Target, an iron chaperone from Terrimonas ferruginea (possibly a single domain of it): MAFTSIDAYIASCAAEHKEGLEQMRQIIRKAAPGAEEVISYAMPTFRLNDRNLIHFAANKNHIGLYPGPGVIEEFAAETTAYNGSKGSIHFPYDKALPKTLITRMVKAGIRRNEERAAKRAKK

Starting nanobody: QVQLQESGGGLVQAGGSLRLSCAASGSGSDIMFVGWYRQAPGKQRELVAVIRDFITVYADSVKGRFTISRDNAKNTVYLQMDSLRPEDTAVYYCNALGYSDNWEPYWGQGTQVTVSS

Computed backbone of the complex, before any changes:
């Protein structure tokens, strides 16, 4: 569990899950080119403007994505096909990742992150 | 704003047990992720256990000895620590991330655990 990088995290995962996890990482990386990769709460995390932006994790039966509850709510109508919680969306390992949807969610997270950063600078 | 209060630390002999509590209160206190961290003198803070939804993750050094659990009715997370060893001596901090787009975690003040040989 003492992972220091997303590379190390994915390397520790079951072989059959590594491709999907790497695809998730690359979708987020491409959508958020300024974000820093870290490990937080024992899972892959992207940070932007000194704040966490989005997390993902290898769970038993799915890749969990944690884009923030505001993003989950914003995309509620478009994510009805997926299981999840107030703060999470679950992508089964046996289905292709919806690249365009995930990209749009990451960009919505960036917009919210940037708006909050602007408010902090004014205060 | 969420406030976290740790309790349950103390002095215990090796092989003993302690149960730490992290009670969350305040507006917006629905907790999404909770982690227990520890910091021994002269060492970096390290993750001990995490609970998110009903998924738990443990540091290798505590697997099989520590159990993290949550009581949503009391808005409290517990760390049951069994078979304690001197190397478990540290200040234990709970850290919680609530349902907020700000993604700022809340930290407790810490509770000391001392395991004597």
């Amino acid at each position: 569990m003492a992972f220091t990088s997303i590379d190390a995290y994915i390397a520790s995962c079951a072989a059959e899950h590594k491709e999907g996890l790497e695809q998730m990482r690359q979708i987020i990386r491409k959508a958020a080119p300024g974000a820093e990769e870290v490990i937080s709460y024992a899972m892959p995390t992207f940070r932007l403007n000194d704040r966490n932006l989005i997390h993902f994790a290898a769970n038993k039966n799915h890749i969990g994505l944690y884009p923030g509850p505001g993003v989950i709510e914003e995309f509620a109508a478009e994510t009805t096909a997926y299981n999840g919680s107030k703060g999470s969306i679950h992508f089964p390992y046996d289905k292709a990742l919806p690249k365009t949807l995930i990209t749009r969610m990451v960009k919505a997270g960036i917009r919210r992150n940037e708006e909050r950063a602007a408010k902090r600078a004014k205060k | 704003q969420v406030q976290l209060q740790e309790s349950g630390g103390g002095l215990v002999q090796a092989g003993g047990s302690l149960r730490l509590s992290c009670a969350a209160s305040g507006s917006g206190s629905d907790i999404m992720f909770v982690g227990w961290y520890r910091q021994a003198p002269g060492k970096q803070r390290e993750l001990v256990a995490v609970i998110r939804d009903f998924i738990t993750v443990y540091a290798d050094s505590v697997k099989g000895r520590f159990t993290i659990s949550r009581d949503n009715a009391k808005n409290t997370v517990y760390l049951q620590m069994d078979s304690l060893r001197p190397e478990d001596t540290a200040v234990y901090y709970c850290n919680a991330l609530g349902y907020s787009d700000n993604w700022e975690p809340y930290w407790g003040q810490g509770t000391q655990v001392t395991v004597s040989s």

The site spans a sheet carrying the target's Met43, Asn52, His55 and Tyr66, with neighbouring loops and helices. The nanobody's CDR1 and CDR2 cover Met43 and Tyr66, CDR3 reaches toward target Arg51 and Arg116, and all three loops meet target Tyr41. Numbering is sequential along each chain, and substitutions are always in the binder. None of these binders has been made or assayed; structures and binding effects alike are predictions.

## Variant 1

Together, p.Asn102Asp and p.Pro105Asp are predicted to improve binding. Both CDR3 positions previously only grazed the target. Asp102 now forms a salt bridge with target Arg120, while Asp105 pairs with Arg47 and hydrogen-bonds to Tyr41 and Asn52. Carboxylates plausibly suit this arginine-rich surface, though their contributions cannot be separated. This becomes the current lead.

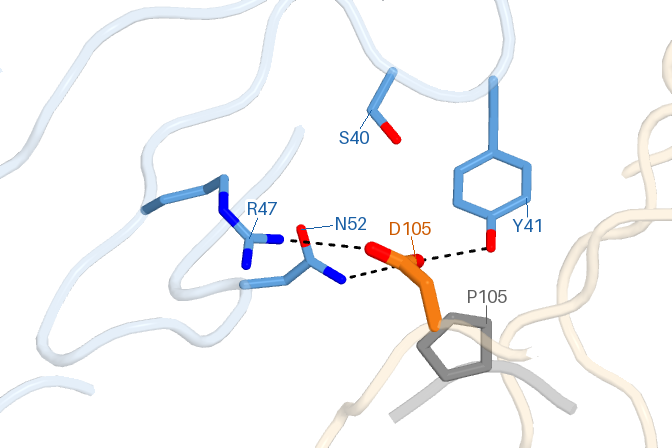
p.Pro105Asp beside target Tyr41, Arg47 and Asn52, with the old side chain gray, the new one orange and target residues blue. Dashes in these pictures mark polar contacts in a single prediction; only those that persist from model to model count as bonds in the text.

## Variant 2

With p.Ile55Pro, p.Asn95Thr and p.Tyr99Ser, the modelled interaction gets weaker. Thr95 gains a hydrogen bond to target Tyr41, but Pro55 withdraws from target Asn59, and Ser99 loses the tyrosine's packing against Pro69 and Lys86. Lost surface contact may outweigh the new bond.

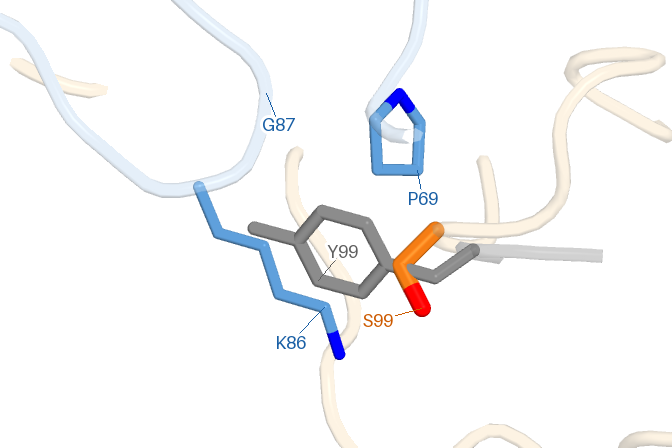
p.Tyr99Ser with target Pro69, Lys86 and Gly87.

## Variant 3

The substitution p.Leu97Glu leaves predicted binding about the same. Glutamate keeps leucine's contacts with target Tyr41 and adds hydrogen bonds to Asn52 and His55. The cost of desolvating a charge may cancel that benefit, and binder Asp53 loses its bonds to target Ser85 and Ser88. The current lead stays.

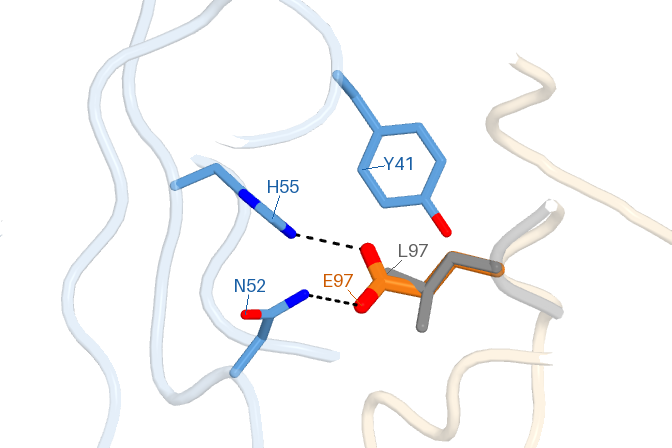
p.Leu97Glu with target Tyr41, Asn52 and His55.

## Variant 4

In CDR2, p.Ile55Leu makes no appreciable predicted difference and is not kept. Leucine only brushes target Asn59, where isoleucine packed, while binder Arg52 gains bonds to the target backbone at Tyr41 and Ala42. The Asn59 packing seems dispensable.

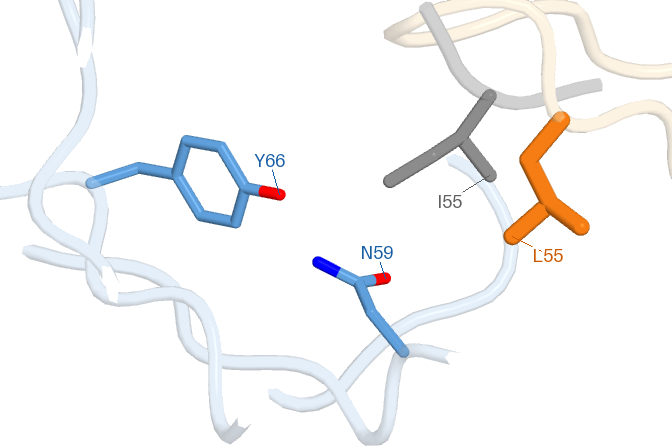
p.Ile55Leu with target Asn59 and Tyr66.

## Variant 5

Combining p.Phe33Tyr and p.Gly35Glu in CDR1 gives a predicted loss. Glu35 reaches the backbone of target Tyr41, which glycine hardly touched, but Tyr33 loses phenylalanine's contact with target His55. Either the hydroxyl or the new charge could fit poorly here.

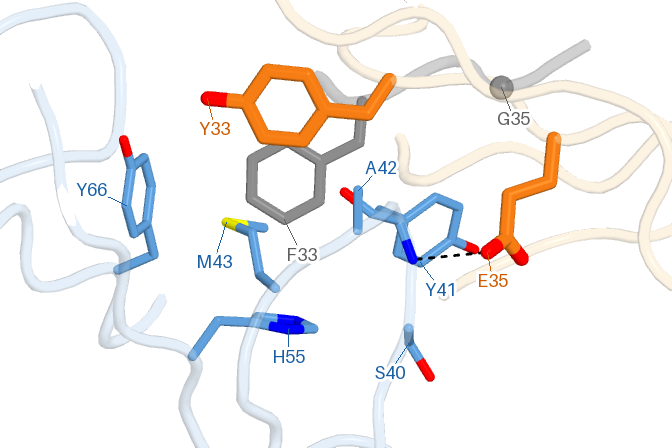
p.Phe33Tyr and p.Gly35Glu with target Tyr41, Met43, His55 and Tyr66.

## Variant 6

The pair p.Gly35Phe and p.Asp101Thr is predicted to impair binding. Phe35 packs against target Tyr41, but binder Phe33 and Val50 lose their hold on that ring, suggesting crowding. Thr101 also gives up aspartate's packing and backbone bond with target Arg116.

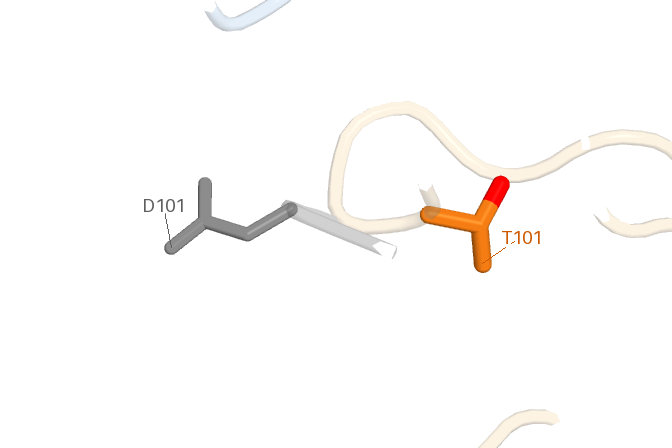
p.Asp101Thr, with the old binder laid onto the new pose and no target residue close enough to draw.

## Variant 7

A predicted loss follows p.Tyr58Asp. This CDR2 residue goes from skimming target Met1 to forming a backbone hydrogen bond with it. Binder Asp53 loses its serine partners, but that also happens in neutral variants, so the contacts do not explain the result.

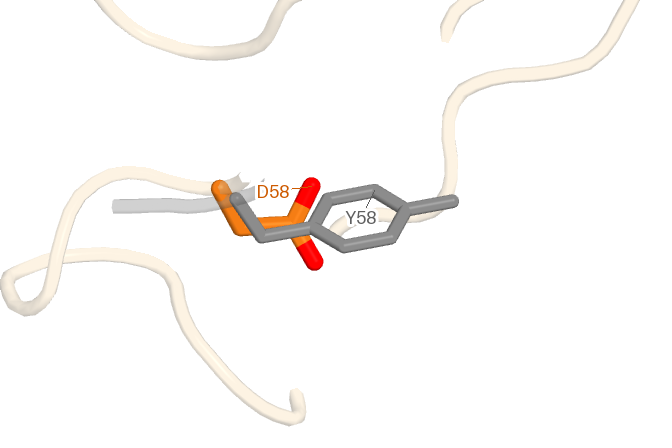
p.Tyr58Asp, with no target residue close enough to draw.

## Variant 8

The modelled interaction weakens with p.Arg52Thr, p.Ala96Leu and p.Asp105Trp. Leu96 keeps its backbone bond to target Tyr41, but Thr52 loses arginine's contacts with target Met43, Asn59 and Tyr66. Trp105 lies against Tyr41 and Arg47 without aspartate's salt bridge or hydrogen bonds. Bulk apparently does not compensate for the lost polar contacts.

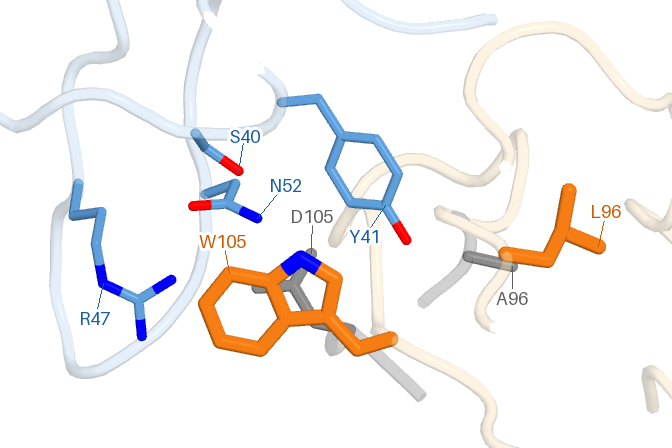
p.Asp105Trp and p.Ala96Leu with target Tyr41, Arg47 and Asn52.

## Variant 9

Pairing p.Phe33Tyr with p.Asp105Leu brings a large predicted loss. The binder cannot be placed reliably, so there are no new contacts to interpret. Leucine cannot reproduce aspartate's pairing with target Arg47, and the hydroxyl may disturb packing at position 33.

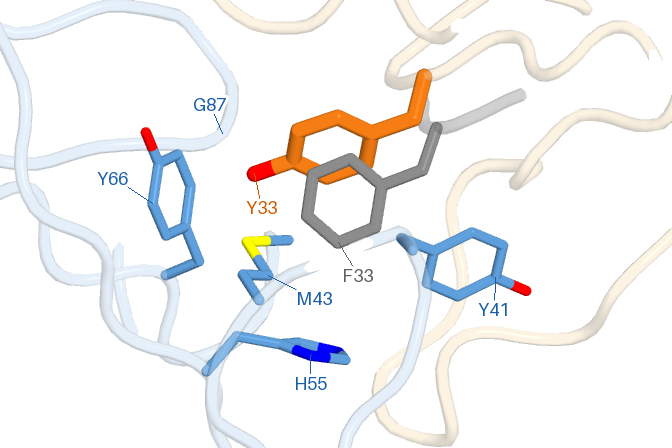
p.Phe33Tyr with target Tyr41, Met43, His55 and Tyr66.

## Variant 10

Predicted binding is essentially unchanged by p.Tyr58Met and p.Asp101Glu, and neither is kept. Neither new residue holds a consistent contact, which suggests that Tyr58's touch on target Met1 and Asp101's bond to target Arg116 contribute little.

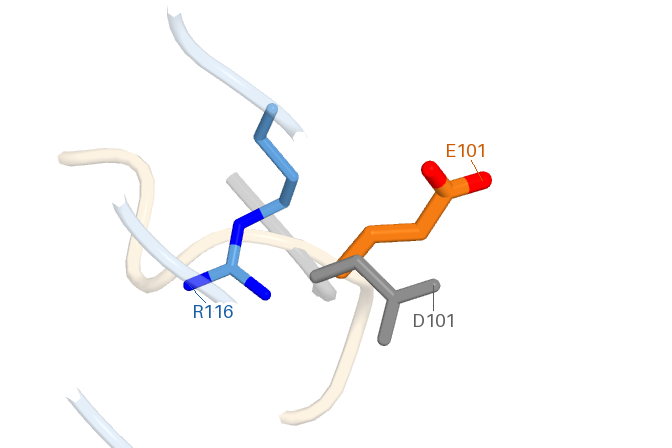
p.Asp101Glu with target Arg116.

## Variant 11

On its own, p.Trp103Met yields a predicted gain. Tryptophan packed broadly across target Asn52, Leu53, His55, Gly68 and Pro69. Methionine retains Asn52 and Gly68 and adds backbone hydrogen bonding to Asn52, while binder Asp101 engages target Arg112 and the Gly70 backbone. The slimmer, flexible side chain probably lets CDR3 seat better. This is now the current lead.

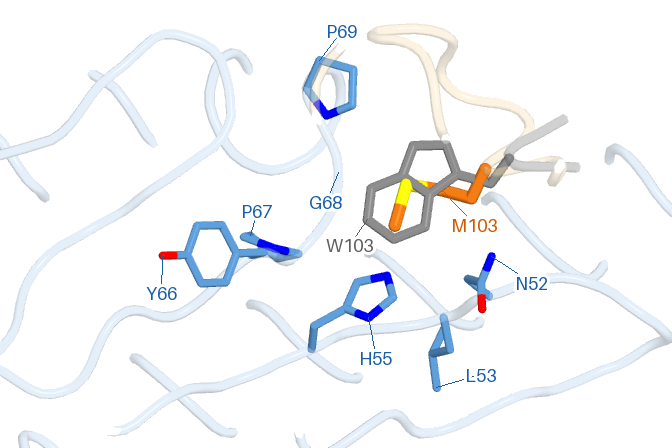
p.Trp103Met with target Asn52, Leu53, His55, Gly68 and Pro69.

## Variant 12

Introducing p.Gly35Met and p.Met103Gln is predicted to impair binding. Met35 adds packing against target Tyr41. Gln103 bonds to the target's Leu53 backbone but loses methionine's backbone bonding to Asn52 and its contact with Gly68. Crowding at 35, polarity at 103, or both could be responsible.

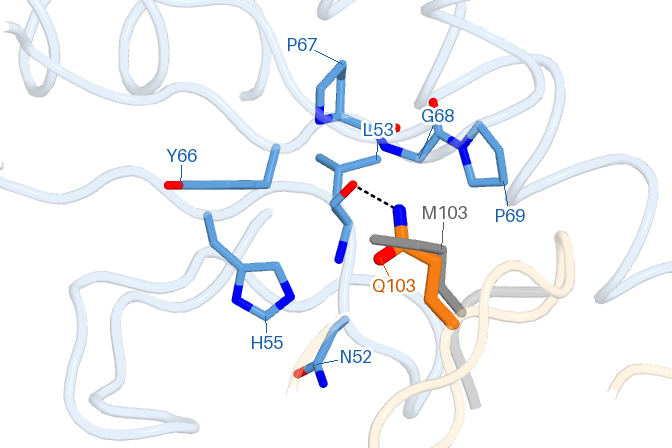
p.Met103Gln with target Asn52, Leu53 and Gly68.

## Variant 13

The set p.Phe33Tyr, p.Ala96Ser and p.Ser100Arg produces a predicted loss. Tyr33 again misses target His55, while Ser96 preserves the backbone bond to Tyr41. Arg100 finds no stable partner where serine grazed target Pro69, and its charge may be unwelcome near the target's arginines.

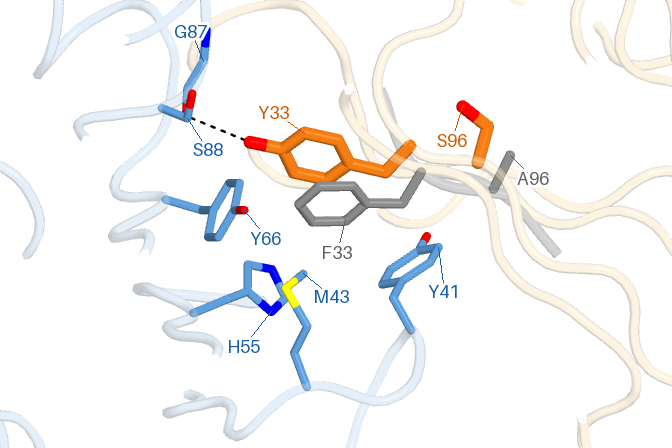
p.Phe33Tyr and p.Ala96Ser with target Tyr41, Met43, His55 and Tyr66.

## Variant 14

With p.Arg52Met and p.Asp105Ser, the modelled interaction gets much weaker. Met52 still covers target Met43 but lacks arginine's hydrogen bonds to Asn59 and Tyr66. Ser105 loses the links to target Tyr41, Arg47 and Asn52, and binder Met103 loses its backbone pairing with Asn52. Removing polar anchors from two loops at once is the likely cause.

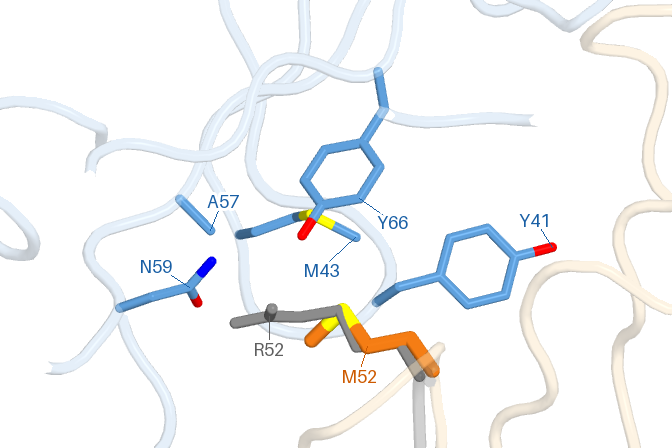
p.Arg52Met with target Met43, Asn59 and Tyr66.

## Variant 15

Together, p.Leu97Phe and p.Asp105His weaken the modelled interaction. Phe97 adds packing against target Asn52 but loses the backbone bond to Tyr41. His105 keeps aspartate's hydrogen bonds without the Arg47 salt bridge, hinting that the charge itself matters, although Phe97 may share the blame.

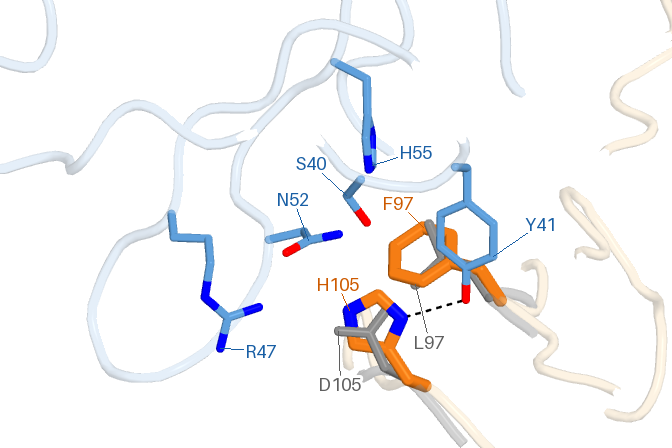
p.Asp105His and p.Leu97Phe with target Tyr41, Arg47, Asn52 and His55.

## Variant 16

A large predicted loss accompanies p.Val57Ile, p.Leu97Ala and p.Asp105Tyr. Ile57 leaves target Ala42, Ala97 gives up leucine's grip on Tyr41 and His55, and Tyr105 trades aspartate's polar bonds for packing. Binder Asp102 also loses target Arg120, suggesting that CDR3 loosens more widely.

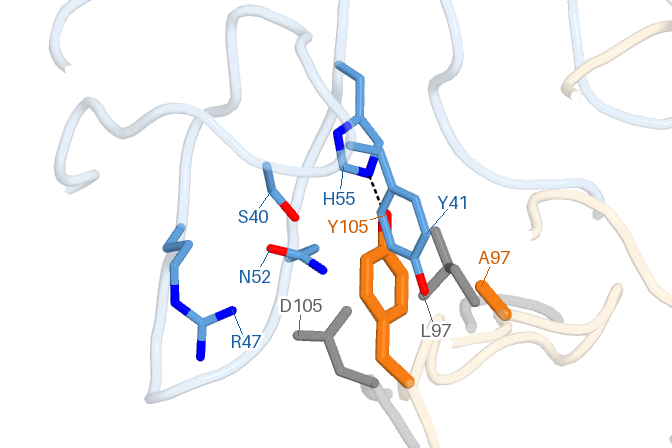
p.Asp105Tyr and p.Leu97Ala with target Tyr41, Arg47, Asn52 and His55.

## Variant 17

The combination p.Phe54Gly, p.Leu97Glu and p.Tyr99Asp is predicted to improve binding. Glu97 hydrogen-bonds to target Asn52 and His55, and Asp99 replaces packing against Lys86 with a salt bridge. Position 54 has no lasting contact before or after, but glycine may free neighbouring Asp53, which now bonds to target Tyr66 and His90 as binder Arg52 releases Tyr66. Since p.Leu97Glu alone was neutral earlier, the gain may depend on its companions. All three enter the current lead.

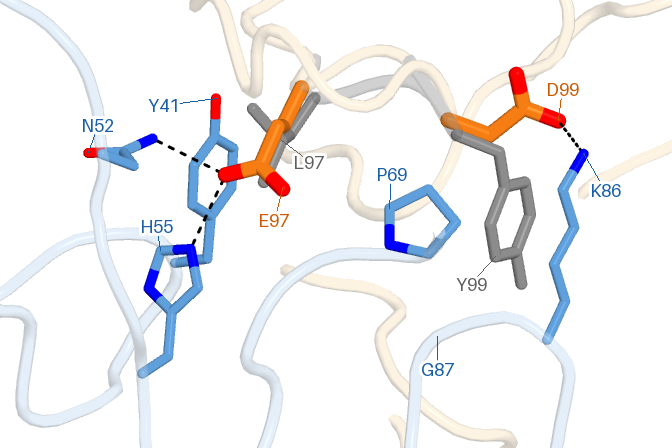
p.Leu97Glu and p.Tyr99Asp with target Tyr41, Asn52, His55 and Lys86.

## Variant 18

Predicted binding holds about level with p.Asp99Trp. Tryptophan exchanges the salt bridge to target Lys86 for packing across Pro69, Lys86 and Gly87, so either chemistry seems to serve. The current lead keeps aspartate.

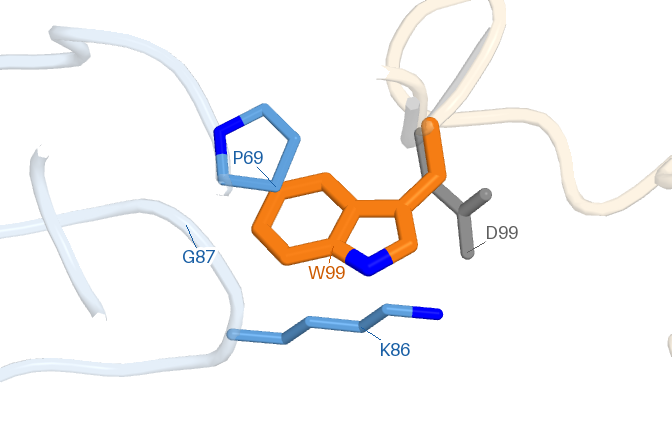
p.Asp99Trp with target Pro69, Lys86 and Gly87.

## What the target wants

Variant 17 is the best design overall, with a confidently modelled interface and far stronger predicted binding than the start. It carries p.Phe54Gly, p.Leu97Glu, p.Tyr99Asp, p.Asn102Asp, p.Trp103Met and p.Pro105Asp.

Final nanobody: QVQLQESGGGLVQAGGSLRLSCAASGSGSDIMFVGWYRQAPGKQRELVAVIRDGITVYADSVKGRFTISRDNAKNTVYLQMDSLRPEDTAVYYCNAEGDSDDMEDYWGQGTQVTVSS

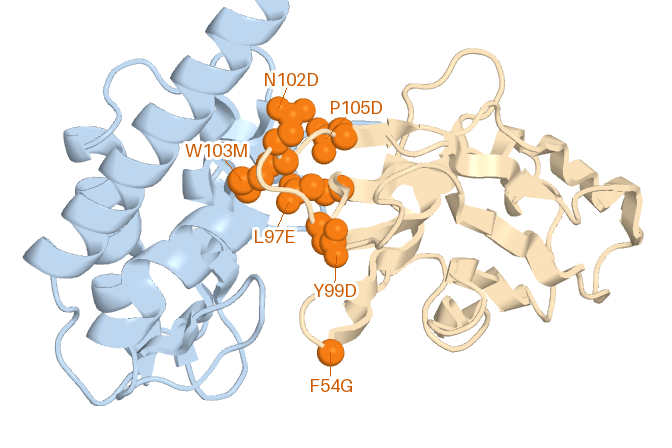
The final complex, with the target pale blue, the binder pale orange and side chains that differ from the start as orange spheres.

The predictions favor an acidic CDR3 facing the target's arginines: Asp101 with Arg112, Asp102 with Arg51 and Arg120, Glu104 with Arg51, and Asp105 with Arg47. Asp105 also bonds to target Tyr41 and Asn52, and every variant replacing it fares worse, though always alongside other substitutions. At binder position 103, flexible methionine is preferred to tryptophan, with its backbone paired to target Asn52. Position 97 accepts leucine or glutamate against target Tyr41, and position 99 accepts an acid or an aromatic beside target Lys86.

In the other loops, the predictions favor Phe33 against target Tyr41, Met43, His55 and Tyr66, Arg52 reaching target Met43 and Asn59, and Asp53 bonding to target Tyr66 and His90, with glycine next to it. They argue against tyrosine at 33, larger residues at 35 and shorter, uncharged ones at 52, although that evidence also comes from combined substitutions. Extra bulk around target Tyr41 is best avoided when it costs the packing and polar bonds already there.